A minibinder against dihydropteroate synthase

The target is dihydropteroate synthase from Actinomycetota.

Target sequence: MYKVIAENPKVQYIAMHWRAHSKNMQEHAKYTDVVKEVKEELENRVESAIAAGVNPDQLIIDPGIGFSKLAEHNWELLRNLDRLALLGYPILIGASRKRFLGELTGSSNTEDREAASIAITAMVAKQNIWAVRTHSVKPHKDAIATVNSFAKGRVST

Starting binder sequence: LSEELIEFLKELYGDGIPTVINYGNGRIAVYITTYTIDGDVAYIDDIIYDDDGNVVATIRFKIDEDDDVKIVEEYDDDDDVNYLLTLPN

This is the structural model for those sequences.
Amino acid sequence: MYKVIAENPKVQYIAMHWRAHSKNMQEHAKYTDVVKEVKEELENRVESAIAAGVNPDQLIIDPGIGFSKLAEHNWELLRNLDRLALLGYPILIGASRKRFLGELTGSSNTEDREAASIAITAMVAKQNIWAVRTHSVKPHKDAIATVNSFAKGRVST
Amino acid sequence: LSEELIEFLKELYGDGIPTVINYGNGRIAVYITTYTIDGDVAYIDDIIYDDDGNVVATIRFKIDEDDDVKIVEEYDDDDDVNYLLTLPN
């Protein structure tokens, strides 16, 4: 699996956190400290890729919002992206229109989750997140551009 | 081609999913990634767009029956373009 990445420097590997779900082990969404555990599991994954010959410059990490996680885990990860950033890799967030946002909107229609999805994009863009997976391009591009303009001339804390 | 990998591709990509990359220098790139299951093999396709909506690169990855991945097609009109690959392991 890593060979195609190791042999092709123009291929960037997105190491996305997920735990394979099995009906026999229906407890994959159990964490004691989700940020710590996701960070450790991503670290192990990127170390395996590097050991297989992937260049560290090819690596991107993704905490896997909504993959083997409860809503509370998704929010805790989104609140603590600075801890994941300590691994030293660019971060991609895919939170668009996911079920945990539906709890906020009171609607089962995934398109009704778009406003919440754009809000997440703005929040993570403020933290210099490298990329987002989304279901609509222009609204999310405009949200990122807005955050960048808001930050212009901003005093660093 | 494992059941786990098929489930991963379905959940992640669905009918195709945009990725919006913020380079932080004012450049934004858009990738559309799709997948195809063809019997015992799968394909992952990236289509990369510039700011004007023109296609500037494409790549096709093949995942064989043993879950081994290789590039089978590519077009690249821009030396600054990288490809994206997300896999479960």

All structures and effects on binding described here are computed predictions, not laboratory measurements.

Trial 1. The starting design, our first incumbent, receives L12->A + F61->K + I71->D. Binder L12 rests on target F67 and R133, F61 on target V4 and V11, and I71 on target V4 and N8. Next to the incumbent, the variant is predicted to bind far worse. No reliable complex emerges, plausibly because three hydrophobic contacts are trimmed or given a charge at once.

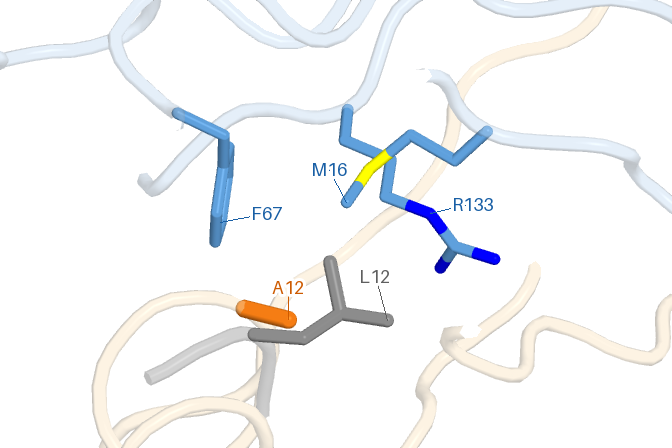
L12->A beside target M16, F67 and R133, with the old side chain gray, the new one orange and target residues blue. Here and below, any dashes link polar atoms that lie close in one sampled model; the text counts only contacts that most of the models share.

Trial 2. I17->E + K70->E alters a loop residue lying against target R133 and a strand residue grazing target V4. The pair is predicted to enhance affinity and becomes the incumbent. E17 only brushes target T134 and H135, and E70 stays peripheral, but binder E7 gains target W18 and H21. The first strand also shifts register: binder T19, I21 and Y23 now pair with target T134, V132 and W130, in place of binder P18, V20 and N22. The gain may come from this rearrangement more than from direct glutamate contacts.

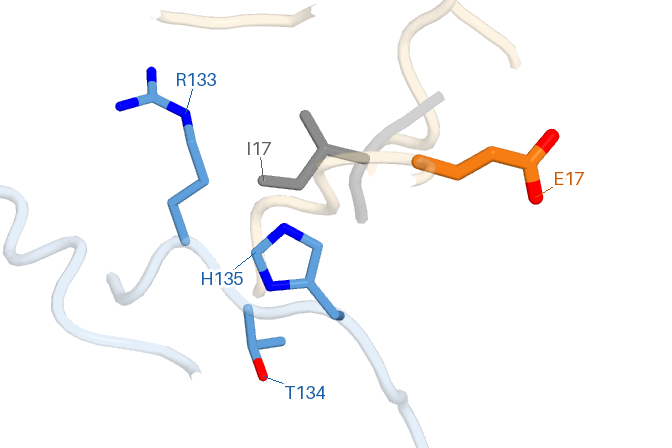
I17->E beside target R133, T134 and H135.

Trial 3. V20->M + V81->D changes a strand valine touching target L92 and R133, and a loop valine whose backbone bonds to target K10. Swapped into the incumbent, the pair severely impairs predicted binding. M20 takes up backbone pairing with target V132 and reaches target V137, H140 and K141, while binder T19 loses its pairing and D81 hardly meets target K10. Either the displaced strand or the loosened loop could be responsible.

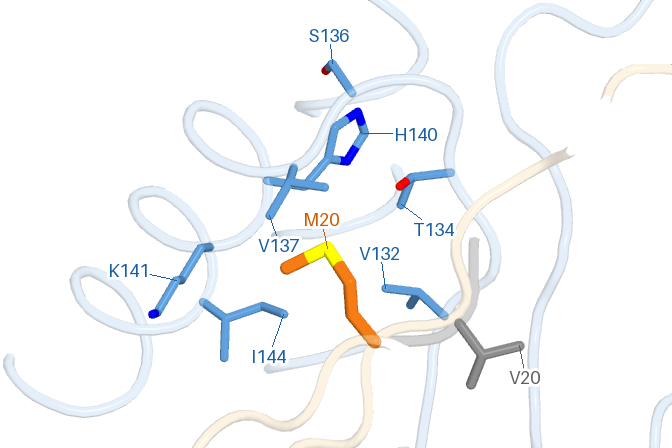
V20->M among target V132, T134, V137, H140 and K141.

Trial 4. Next is E7->Y + Y23->V + Y83->I. Binder E7 contacts target W18 and H21, Y23 nestles among target A125, I129 to V132 and I144, and Y83 lies on target K10 and V11. With these substitutions, engagement will likely be impaired. Y7 keeps target W18 but loses the hydrogen bonds to H21. V23 and I83 retain their backbone pairing yet cover less surface, so lost polar bonds and thinner packing may both contribute.

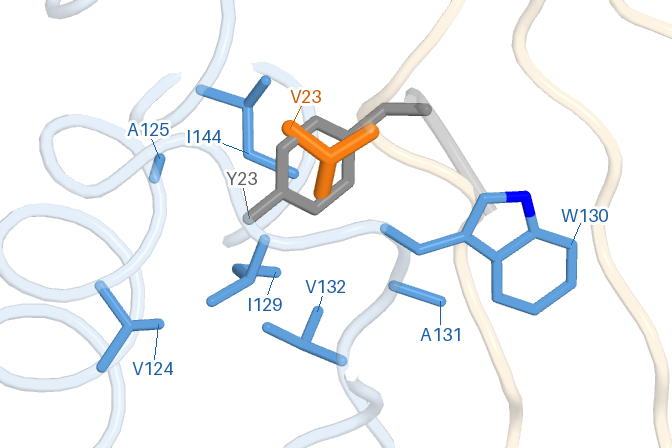
Y23->V among target A125, I129, W130, V132 and I144.

Trial 5. In E4->H + I21->V + L85->A, the helix glutamate touches target W18 and A20, the strand isoleucine target T134, H140, K141 and I144, and the strand leucine target I5. The variant is modelled to bind far worse than the incumbent. H4 keeps only target W18, V21 moves over to target W130 and A131, and A85 loses target I5 while holding its backbone bonds. Strand pairing alone seems insufficient without the side-chain packing.

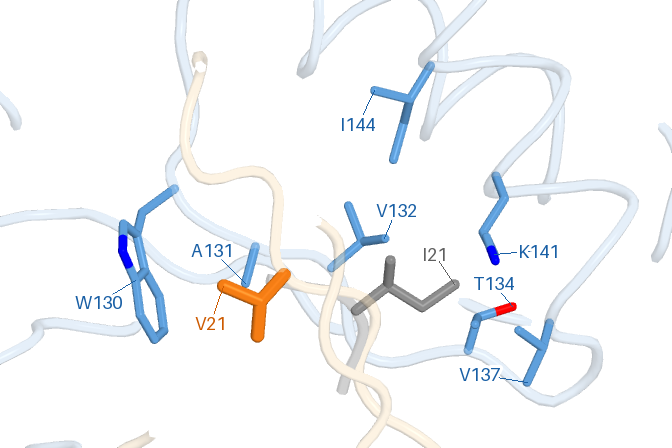
I21->V with target W130, A131, T134, K141 and I144.

Trial 6. E3->D + F8->R + Y23->A involves a helix residue without a steady contact, a phenylalanine on target M16 and W18, and the tyrosine lodged between target A125 and I144. The computed effect is a large reduction in affinity. R8 loses target M16, and binder E4 and E7 come off target W18. A23 keeps its backbone bond but packs only against target I144. Removing two aromatic anchors is the likely cost, though their shares cannot be separated.

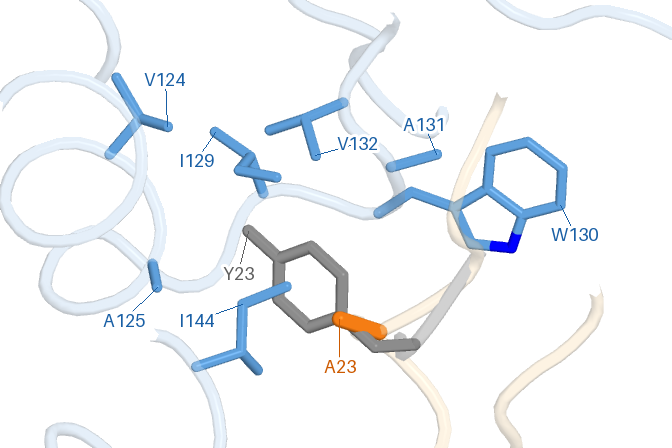
Y23->A among target A125, I129, W130 and I144.

Trial 7. L12->Q + L85->W replaces the leucine on target M16, F67 and R133 and the one on target I5. In the incumbent, this change sharply impairs modelled binding. Q12 loses target M16, and binder E7 lets go of target W18 and H21, although W85 adds target Y13. A polar residue may unsettle the helix, or tryptophan may be too bulky despite its extra contact.

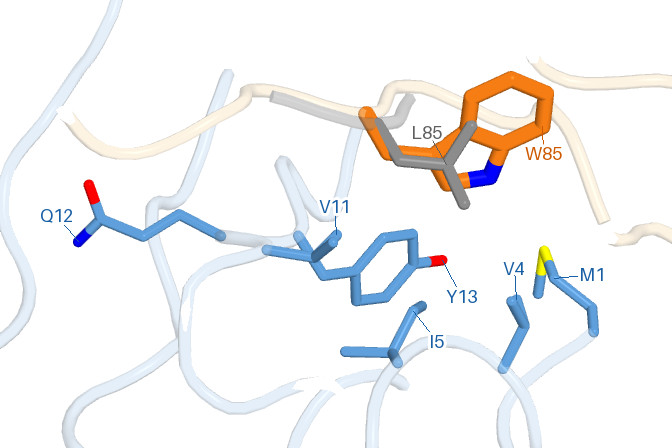
L85->W beside target I5, Q12 and Y13.

Trial 8. For N22->D + L87->I, the strand asparagine hydrogen-bonds to target W130, while the loop leucine touches target M1 and makes a backbone bond to target Y13. If the binder takes on both, its engagement is expected to be greatly impaired. The variant has no dependable placement, so contacts cannot explain the result. A charge beside the tryptophan and β-branching in the tail are both suspects.

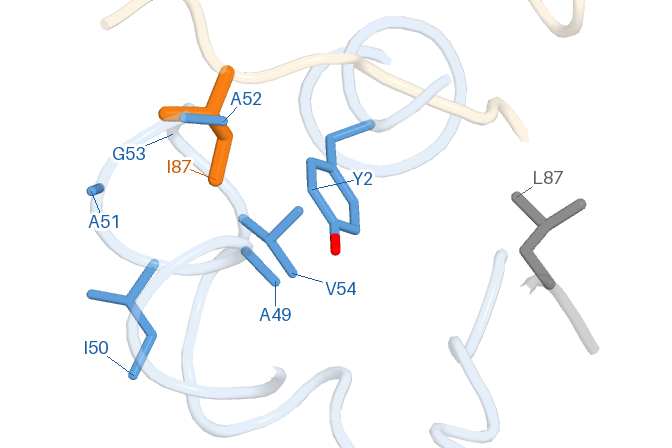
L87->I, laid onto the incumbent's pose, near target Y2 and A49 to V54.

Trial 9. E4->D + E11->D + T86->E shortens the glutamate on target W18 and A20 and the one on target F67, and replaces a threonine contacting target I14 and R133. Predicted binding is far worse than the incumbent's. D4 loses steady contact, while D11 keeps target F67. E86 forms a salt bridge with target R133 but sits close to target D62, where repulsion may outweigh that benefit.

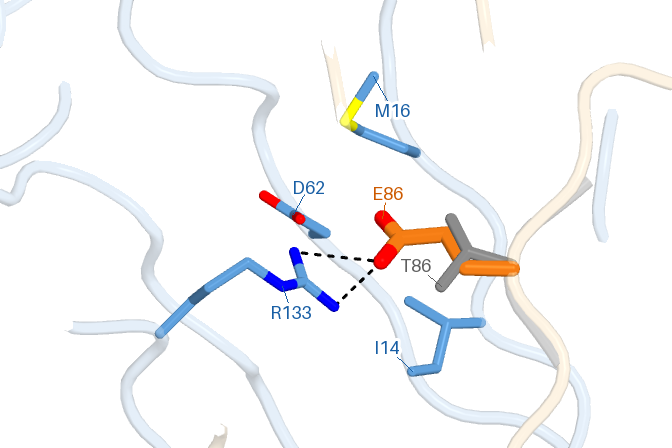
T86->E among target I14, M16, D62 and R133.

Trial 10. L12->F + I71->A + Y83->W resizes three contacts: binder L12 on target M16, F67 and R133, I71 on target V4 and N8, and Y83 on target K10 and V11. The combination is predicted to reduce affinity greatly. No trustworthy pose results, so I can only suggest that the larger rings crowd their sites or that alanine leaves a gap.

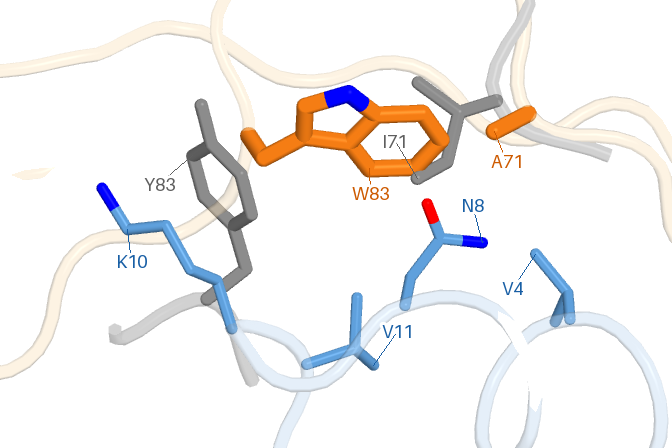
Y83->W and I71->A, laid onto the incumbent's pose, with target V4, N8, K10 and V11.

Trial 11. E17->D + Y23->P + L85->V changes the glutamate skimming target T134 and H135, the well-packed tyrosine paired with target W130, and the leucine on target I5. Introduced into the incumbent, the set impairs predicted binding. D17 meets target R133 and V85 keeps the leucine's partners, but P23 scarcely reaches target W130. Proline lacks both the aromatic ring and a backbone NH, making it the likeliest cause.

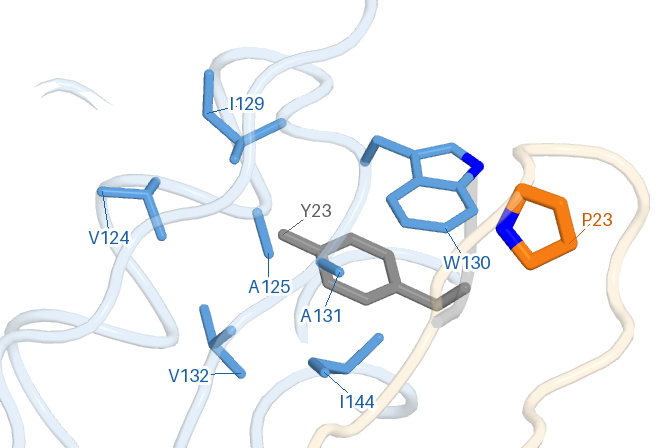
Y23->P among target A125, I129, W130 and I144.

Trial 12. E3->Q + L5->I + V69->I covers two helix positions with no lasting target contact and a strand valine on target M1 and V4. With these, engagement will likely be about preserved, and the incumbent stays. I69 keeps the same partners and binder I5 picks up target M1, with small gains and losses elsewhere. Conservative substitutions appear to be tolerated at these positions.

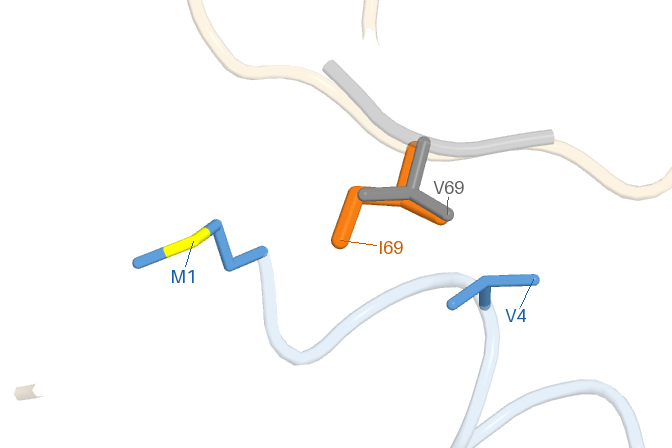
V69->I beside target M1 and V4.

Trial 13. T19->V + V20->E falls in the first strand, where the threonine pairs with target T134 and touches target V137, and the valine lies on target L92 and R133. The variant is expected to bind far worse than the incumbent. It finds no convincing pose. Burying a carboxylate against target L92 may be costly even with an arginine nearby, though the lost threonine hydroxyl could also matter.

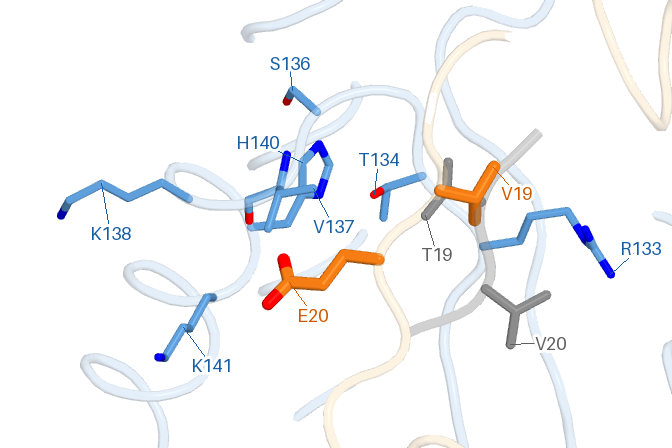
T19->V and V20->E with target R133, T134, V137 and K141.

Trial 14. In E11->Q + P18->A + D51->Q, the old residues respectively touch target F67, touch target R133 and form a salt bridge with target K141. The change is computed to be roughly affinity-neutral and is not carried forward. Q11 keeps its contact, and Q51 retains only a backbone bond. Binder A18 and V20 pair with target T134 and V132, restoring the starting register. Apparently neither the salt bridge nor the register is decisive alone, though effects could cancel.

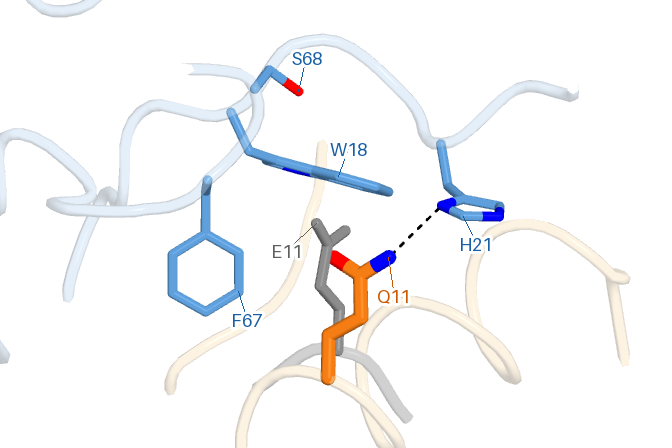
E11->Q near target W18, H21, F67 and S68.

Trial 15. P18->T + N22->S + E70->Q replaces the proline on target R133, the asparagine bonded to target W130 and the glutamate grazing target V4. Swapped into the incumbent, the set boosts predicted binding and is kept. Each new residue has the same neighbour, although S22 lacks the hydrogen bond, and binder L12 loses target F67. These contacts do not explain the gain; threonine may simply suit a strand better than proline.

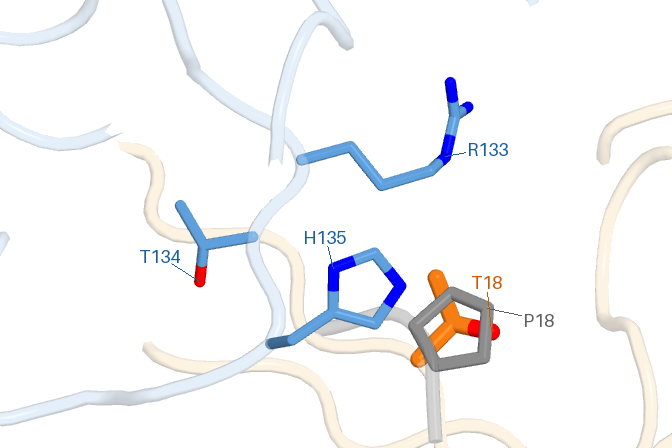
P18->T beside target R133, T134 and H135.

The best design comes from trial 15 and carries I17->E + P18->T + N22->S + K70->Q relative to the start. It is predicted to bind better than the starting design, with a confidently modelled interface.

Final binder sequence: LSEELIEFLKELYGDGETTVISYGNGRIAVYITTYTIDGDVAYIDDIIYDDDGNVVATIRFKIDEDDDVQIVEEYDDDDDVNYLLTLPN

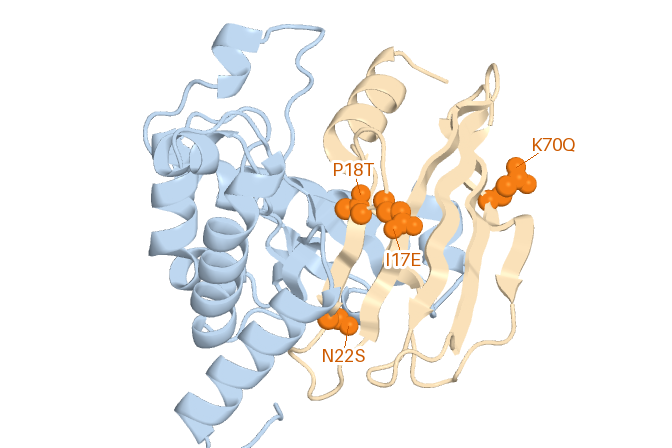
The final complex, with the target pale blue, the binder pale orange and side chains that differ from the start as orange spheres.

The predictions favor a binder that pairs backbone to backbone with two stretches of the target: binder T19, I21 and Y23 with target T134, V132 and W130, and binder Y83 and L85 with target K10, Q12 and I14. These stretches seem to need well-fitted side chains, namely valine at 20, isoleucine at 21, tyrosine at 23 and 83, and leucine at 85. Hydrophobic binder F61 and I71 cover target V11 and V4. On the binder's helix, F8 and L12 are favored against target M16, as are full-length glutamates at 4 and 7 along the target loop from W18 to K23.

Binder positions 17, 18, 22 and 70 offer room for adjustment, and the best design has polar residues at all four. The predictions argue against shrinking or enlarging the hydrophobic anchors, introducing charge at them, placing proline at 23, or putting an acid near target D62 or W130. Because every trial combines substitutions, each preference for a single position remains an inference.